The target is elongation factor P from Rickettsiaceae, possibly just one domain of it, and the binder is a 72-residue three-helix minibinder.

Target sequence: MQIPIDKTIFYLKRFSVKYNKLQLRPYFMKVNANDIRAGNVLVMDNCLFSVTKQPEHIKPGKGPAYVQVEMKNLTSNTKVQKRFRSADVVEKAHIEEKKCQFLYQNENSFFFMDLESFEQFELNEDKIGTEKKFLLDGIKVAILFYMDNPILIVLPNEIVATIQDTPPSIKGATAKASYKKAIISESLTVSVPPYLNNGDDILIKTSDGSFVEKVK
Starting binder: SQEELVQALEDELAAEVRELGRELPGDPDLFEAAAQEHFREQARANPDLTDDEVVRLWRAQREVVEEVLASQ

Predicted complex (target, then binder):
């Protein structure tokens, strides 16, 4: 389609349709505290809280049953524990998960492509935190959305990285050969076995940045 | 071949971006929006492309978009 006016009208019309659909989606539901599970996002005090561990259910010998919930405030990035009675009503956010691919960084903004819609969007580094060091070129991530706003990035458990600089292998290393430093990027350094060299591909855990294995 | 297909799509995207730049001078926001929508149309029209091939197309088109913007 080559005509500029047709493209402009198409774009404006598409924006209008997208806006109308957003007005019809539910953004949360009420649930009993007994139904809270790890990975749920709760709405309380105009803040979002991500449930970080499976809630603990407590039934005292006498007295009401409780649910102990550990969660993270997604605005302040602080850990919170809260106790609910099992029948308490809480609001669970409706979360949409999208498969995305990291495109690039510009200053404090990180840009991604939604692999289904092919739309691009940005996340500020405040939303990514310390996990930004694992955003290597082209990695695929899941991003959680609330009310069409990205709220949380979920890295894959393991990523493939290429060693940029590491000391050469030492001849005669003992059976207790120590791990050595391997530089992946300006922000990512990994301790690796001594047999690895520059240009080797390795698997790294995103939970703690540890070496898993050499990739063939 | 798949490489020939991807290369042909890159060339088509480049040509369209240059034409859009000529047709929408002086309005960089509208130009970028039109280029982005054309990219998405191409990606949707080619469902057999892998995710990496789609991003490759996006990067190639982005370079041309920046080239056109710099020339204005």
């Amino acid at each position: 389609m080559q005509i500029p006016i047709d493209k402009t009208i198409f774009y404006l019309k598409r924006f209008s349709v997208k806006y109308n659909k957003l007005q019809l989606r539910p953004y949360f539901m009420k649930v009993n505290a007994n139904d809270i599970r790890a990975g749920n996002v709760l709405v309380m005090d105009n803040c979002l809280f991500s449930v970080t561990k499976q809630p603990e259910h407590i039934k005292p010998g006498k007295g009401p049953a409780y649910v102990q919930v550990e969660m993270k405030n997604l605005t302040s990035n602080t850990k919170v524990q809260k106790r609910f009675r099992s029948a308490d009503v809480v609001e669970k956010a409706h979360i949409e998960e999208k498969k995305c691919q990291f495109l690039y960084q510009n200053e404090n903004s990180f840009f991604f492509m939604d692999l289904e819609s092919f739309e691009q969007f940005e996340l500020n580094e405040d939303k990514i935190g310390t996990e930004k060091k694992f955003l290597l070129d082209g990695i695929k991530v899941a991003i959680l959305f609330y009310m069409d706003n990205p709220i949380l990035i979920v890295l894959p458990n393991e990523i493939v990285a290429t060693i940029q600089d590491t000391p050469p292998s030492i001849k005669g290393a003992t059976a207790k050969a120590s791990y050595k430093k391997a530089i992946i990027s300006e922000s990512l350094t990994v301790s690796v076995p001594p047999y690895l060299n520059n240009g080797d591909d390795i698997l790294i855990k995103t939970s703690d940045g540890s070496f898993v294995e050499k990739v063939k | 071949s798949q490489e020939e297909l991807v290369q042909a799509l890159e060339d088509e995207l480049a040509a369209e971006v240059r034409e859009l730049g000529r047709e929408l001078p002086g309005d960089p926001d509208l130009f970028e929006a039109a280029a982005q929508e054309h990219f998405r149309e191409q990606a949707r029209a080619n469902p057999d492309l892998t995710d990496d091939e789609v991003v490759r197309l996006w990067r190639a088109q982005r370079e041309v978009v920046e080239e056109v913007l710099a020339s204005q």

Every structure and every binding result below was computed, and nothing was measured at the bench.

Here's the takeaway for R40M: binding was predicted to deteriorate. R40 sits on the binder's second helix, where it rested against the target's F118 and E119. M40 kept both neighbours, and Q36, one turn earlier, even picked up an H-bond to the backbone of F118. The contacts therefore don't explain the drop. R40 stayed in the current lead.

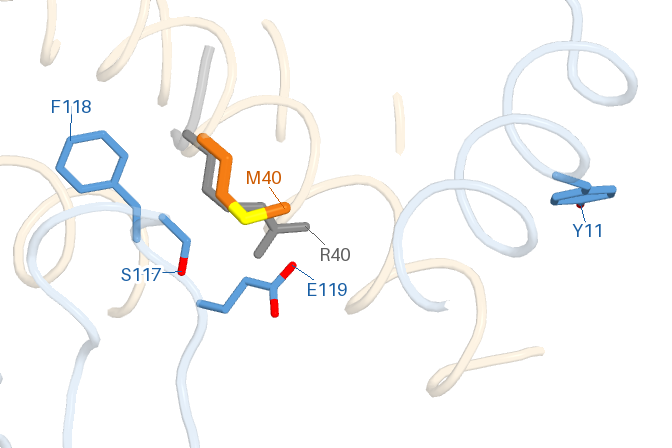
Close-up of R40M, with the old side chain in gray, the new one in orange and the target's Y11, S117, F118 and E119 in blue. The close-ups each come from a single predicted structure, whose polar contacts are dashed; some don't hold up in repeat predictions, and the text doesn't count them.

The variant combining E16L, L20F and R40E, modelled in complex with the target, was seemingly a much weaker binder. E16 and L20 are on the first helix and had no lasting contact with the target, while R40 lay against F118 and E119. The model gave no trustworthy placement for the new side chains. One plausible factor is that E40 would put a negative charge near the target's own negative E119, but three replacements came together, so the blame can't be assigned. None was kept.

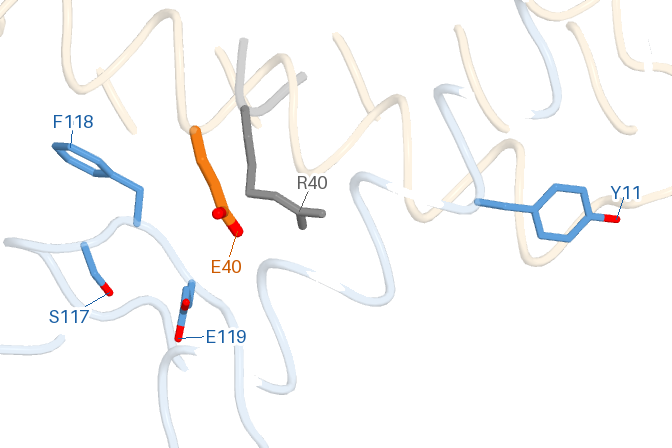
Close-up of R40E, with the target's Y11, S117, F118 and E119 drawn.

With R59I, the binder's predicted grip on the target was far looser than before. R59 is on the third helix, and its side chain made an H-bond to the backbone of the target's L103. Isoleucine has no polar group in its side chain, so it can't make that bond, which probably accounts for at least part of the loss. The variant had no reliable pose, so its remaining contacts can't be read. R59 stayed.

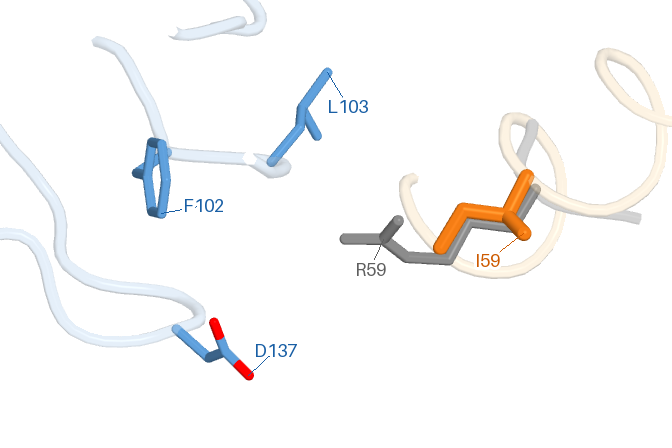
Close-up of R59I, with the target's F102, L103 and D137 drawn.

Checked E19S, A33F and R44Y together in silico; it looked like a severe binder downgrade. E19 (first helix) and A33 (second helix) had no steady target contact, whereas R44, also on the second helix, lay against F118. Tyrosine could in principle stack on a phenylalanine, but it is uncharged and bulky in a different way from arginine. With no dependable complex and three changes at once, the cause stays open. The current lead was unchanged.

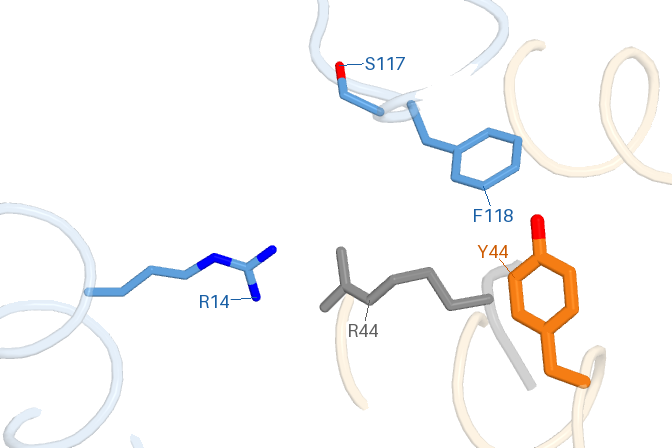
Close-up of R44Y laid onto the earlier design's pose, with the target's R14, S117 and F118 drawn.

R40N was likely a setback, by a plain margin in the prediction. Where R40 had rested on F118 and E119, the shorter N40 only grazed S117 and F118 and no longer reached E119. My inference is that a short, polar amide has little to offer F118's greasy ring. Arginine stayed at position 40.

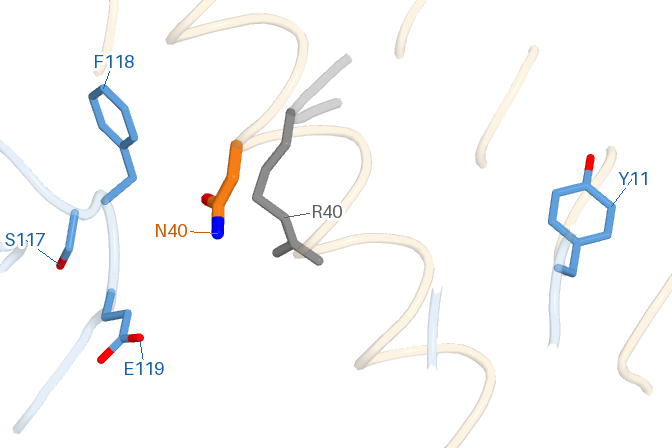
Close-up of R40N, with the target's Y11, S117, F118 and E119 drawn.

Here's the takeaway for E16P: predicted binding deteriorated badly. E16 is in the first helix and wasn't steadily touching the target, so no direct contact was at stake. Proline, however, is a poor fit inside a helix, and the likeliest explanation is damage to the binder's own fold. The predicted complex was too uncertain to show what replaced the old arrangement. E16 stayed in the lead.

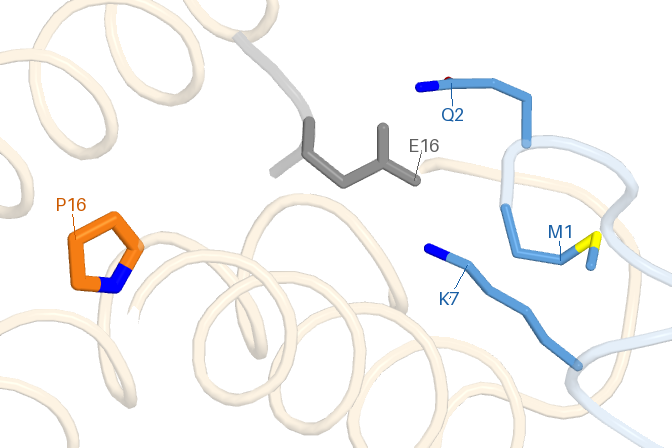
Close-up of E16P laid onto the earlier design's pose, with the target's M1, Q2 and K7 drawn.

The variant carrying L30V, R40Q and D51L, modelled in complex with the target, was seemingly a far weaker binder. L30, at the start of the second helix, had no steady contact, and R40 covered F118 and E119. D51, on the third helix, lay against L115 and K140 and formed a salt bridge with K140. Leucine can't form that charge pair, which may have contributed, though the other two replacements can't be cleared. No believable pose came back, and all three were dropped.

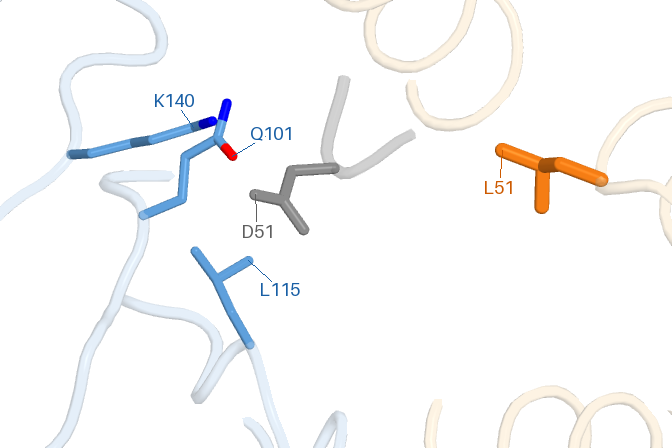
Close-up of D51L laid onto the earlier design's pose, with the target's Q101, L115 and K140 drawn.

With E23Y, the predicted grip on the target was no tighter or looser than before. E23, near the end of the first helix, had no steady partner. Y23 settled against the target's I3, and E37 on the second helix gained a contact with F15. Those additions look helpful on paper, yet the prediction didn't move; perhaps they sit too far out on the edge to matter. The current lead kept E23.

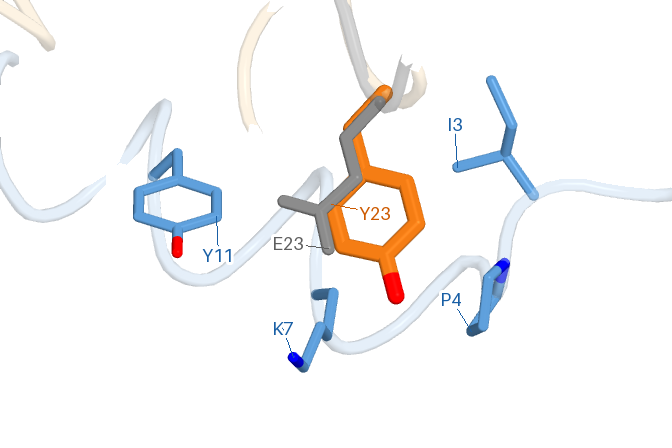
Close-up of E23Y with the old binder laid onto the new pose, and the target's I3, P4, K7 and Y11 drawn.

Checked R40A in silico; it looked like a binder upgrade. A40 gave up the broad contact with F118 and E119 and only skimmed S117 and F118, much as asparagine had at this position. Elsewhere, L24 now met I3, A34 met Y11, and Q36 made an H-bond to the backbone of F118. Alanine is small and nonpolar, which may suit the space beside F118 better than a short polar group, but the contacts at position 40 alone wouldn't have predicted a gain. R40A was carried forward, making this variant the current lead.

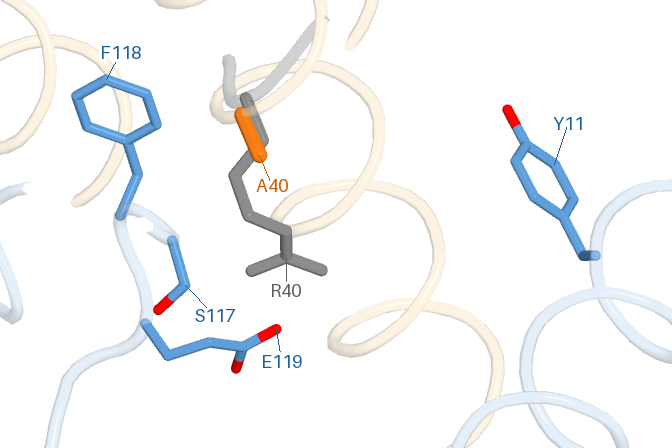
Close-up of R40A, with the target's Y11, S117, F118 and E119 drawn.

A33F, A40N and D52Y together were likely a major setback, according to the model. In the new lead, A33 touched F15, A40 lightly met S117 and F118, and D52, on the third helix, made an H-bond to Q101. Tyrosine is far larger than aspartate and carries no charge, so it may not have fitted beside Q101. That is only a guess, because three positions changed and no solid pose emerged. The lead kept A33, A40 and D52.

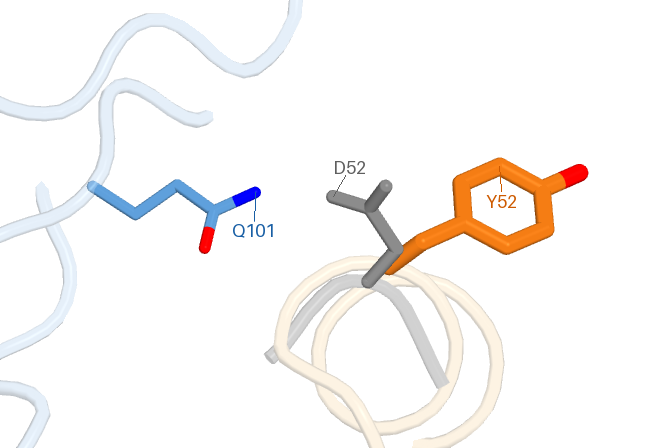
Close-up of D52Y laid onto the earlier design's pose, with the target's Q101 drawn.

Here's the takeaway for F39H, V54A and W58A combined: predicted binding improved. F39 had covered M113 and F118, and H39 only brushed those two and Q120. A54 still touched F118. W58 had spanned L103, Y104, M113 and Q120, with an H-bond to Q120, and A58 kept only L103. Meanwhile Q36 swapped its H-bond to the F118 backbone for contact with Q120, A40 sat more firmly on F118, and R44 gained an H-bond to the backbone of S117. Smaller side chains may have let the helices sit closer, but nothing here separates the three. All were carried forward together.

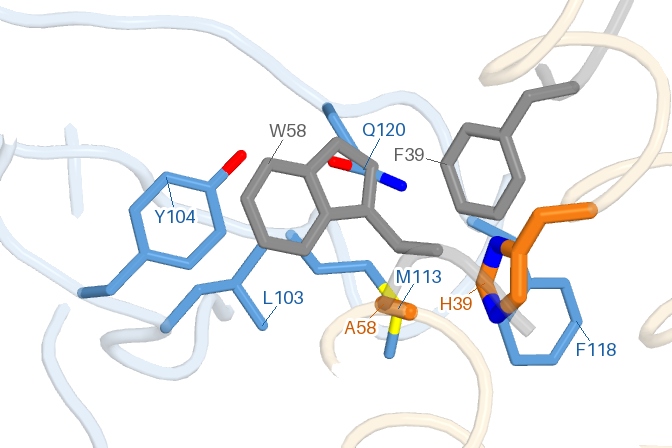
Close-up of W58A and F39H, with the target's L103, Y104, M113, F118 and Q120 drawn.

The variant with H39N, D51L and A54V, modelled in complex with the target, was seemingly a much weaker binder. H39 had only light contact with M113, F118 and Q120; D51 held its salt bridge with K140 and lay against L115; A54 sat on F118. Replacing D51 with leucine removed the charge that pairs with K140, a reasonable suspect. Still, the other two changed as well, and the model offered no clear pose to examine. The lead stayed put.

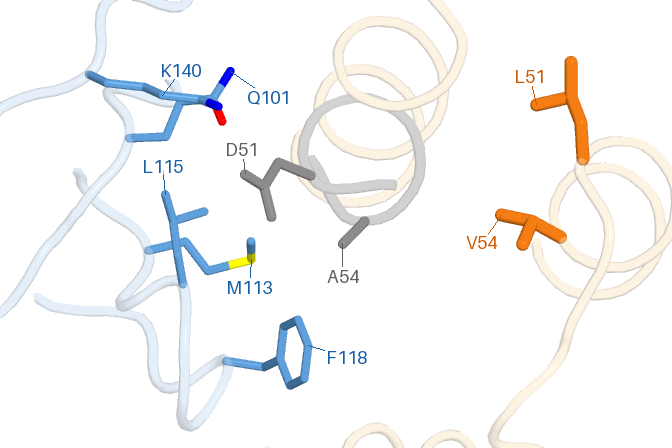
Close-up of D51L and A54V laid onto the earlier design's pose, with the target's Q101, M113, L115, F118 and K140 drawn.

With E23K, A33P and A43L, the predicted grip on the target was far looser than before. Here the contacts could be read. K23 lost E23's faint touch on M1, P33 met F10, and L43 reached M113 as well as F118, where A43 had touched only F118. But the whole binder shifted, A54 came off F118, and R59 lost an H-bond to the backbone of F102. Extra bulk at 43 or a proline within the second helix could have caused the shift; the trio doesn't say which. None was kept.

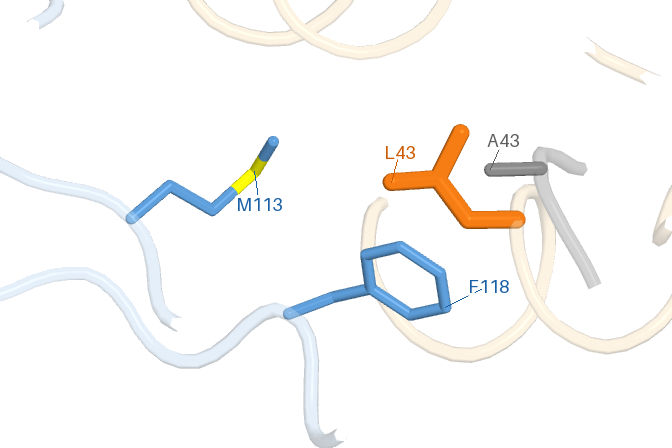
Close-up of A43L, with the target's M113 and F118 drawn.

Checked L30G, Q36R and E63A in silico; it looked like a wash. L30 and E63 had no steady target contact before or after. Q36 lay against Q120, and R36 did the same. With the one listed contact preserved, an unchanged prediction makes sense. The lead kept its original residues at all three positions.

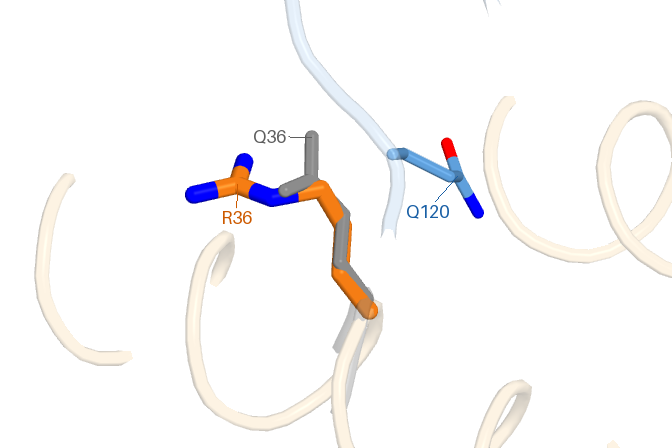
Close-up of Q36R, with the target's Q120 drawn.

F31L was likely a wash, as the model saw it. F31, early in the second helix, didn't touch the target steadily, and neither did L31. Both are greasy, so the swap was probably mild for the binder's own packing. E16 did gain a salt bridge with the target's K7, without any visible benefit to the prediction. F31 stayed.

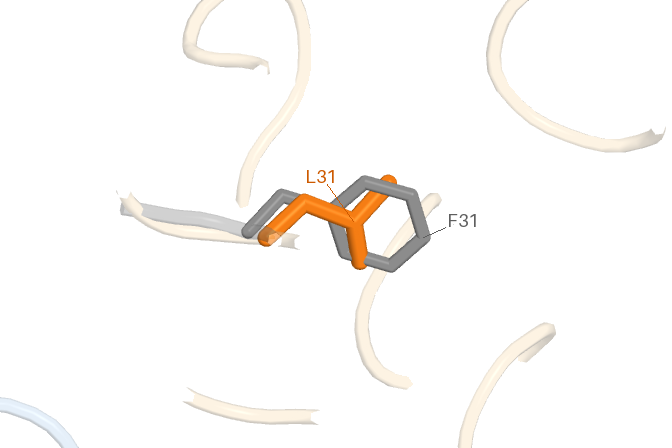
Close-up of F31L with the old binder laid onto the new pose, and no target residue near enough to be drawn.

Here's the takeaway for Q36R on its own: predicted binding held steady. R36 rested on Q120 just as Q36 had. Both side chains are long and polar, so either can plausibly lie along a polar glutamine, and the added positive charge earned nothing noticeable. The current lead kept Q36.

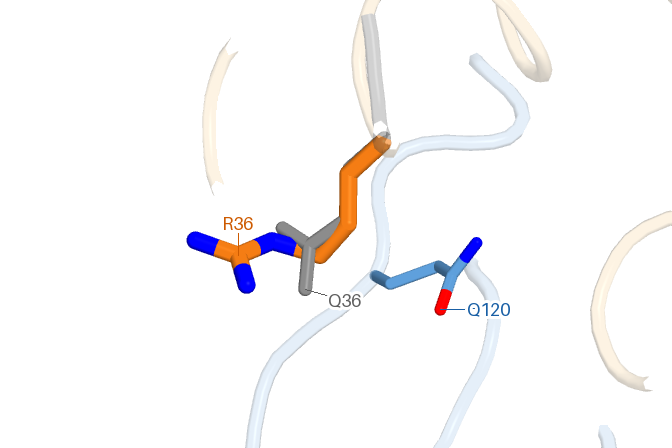
Close-up of Q36R with the old binder laid onto the new pose, and the target's Q120 drawn.

The variant combining D27F, H38F and V55P, modelled in complex with the target, was seemingly a far weaker binder. D27, in the loop before the second helix, and H38, on that helix, had no steady target contact. V55, on the third helix, lay against Q101 and L103. Proline there would be expected to strain the helix at a contact position, though two added phenylalanines may have hurt too. No usable pose was produced, and the lead didn't change.

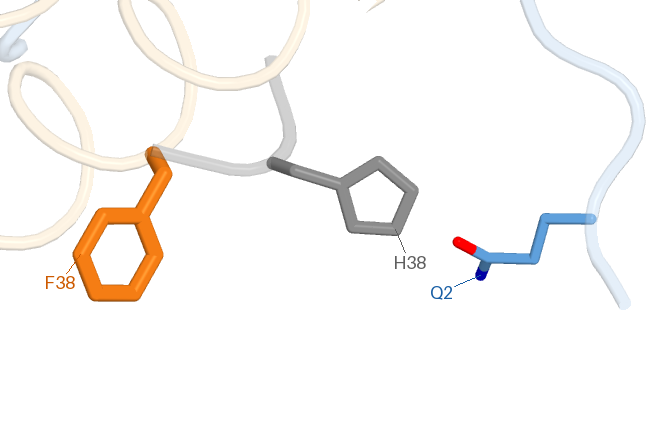
Close-up of H38F laid onto the earlier design's pose, with the target's Q2 drawn.

That leaves the variant with R40A, F39H, V54A and W58A as the overall best, predicted to be a far stronger binder than the start, with a confidently modelled interface.

Final binder: SQEELVQALEDELAAEVRELGRELPGDPDLFEAAAQEHHAEQARANPDLTDDEAVRLARAQREVVEEVLASQ

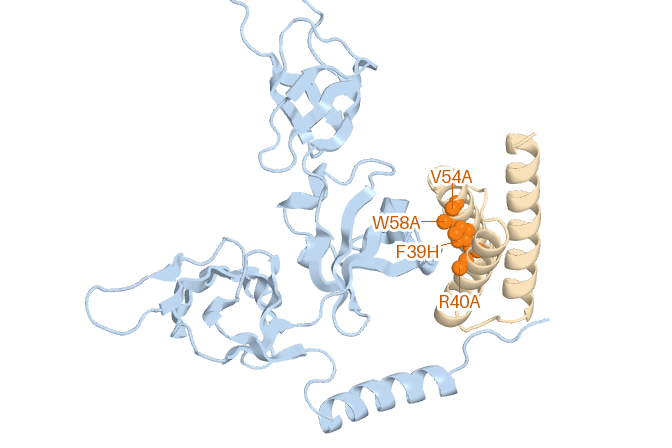
The whole final complex, with the target in pale blue, the binder in pale orange and the side chains that differ from the start as orange spheres.

So what does this target want? The predictions favor a binder whose second and third helices cover the strand residues L103, F118 and Q120 and the nearby loops. Around F118, small nonpolar side chains did well: A40 has the clearest support, as it beat arginine in a single swap, while methionine and asparagine each fell short of arginine. A43 and A54 also sit there, but their alternatives were only tried in groups. The gain from H39, A54 and A58 belongs to the set, not to any one of them.

On the third helix, keep R59, whose side chain H-bonds to the backbone of F102 and L103 and forms a salt bridge with D137 in the final model; isoleucine there was predicted to be very costly. An acid at 51 suits K140, and both variants that lost it did badly, though always alongside other changes. D52, with its H-bond to Q101, and V55, against Q101 and L103, are sensible to keep on similarly shared evidence. Position 36 is more forgiving: glutamine and arginine were equally good against Q120.

What to avoid is proline inside the helices, most clearly at 16, where it was tested alone and did great predicted harm without any contact being at stake. Don't count contacts as a score, either: E23Y gained some for no benefit, and R40A gave some up at its own position and still came out ahead.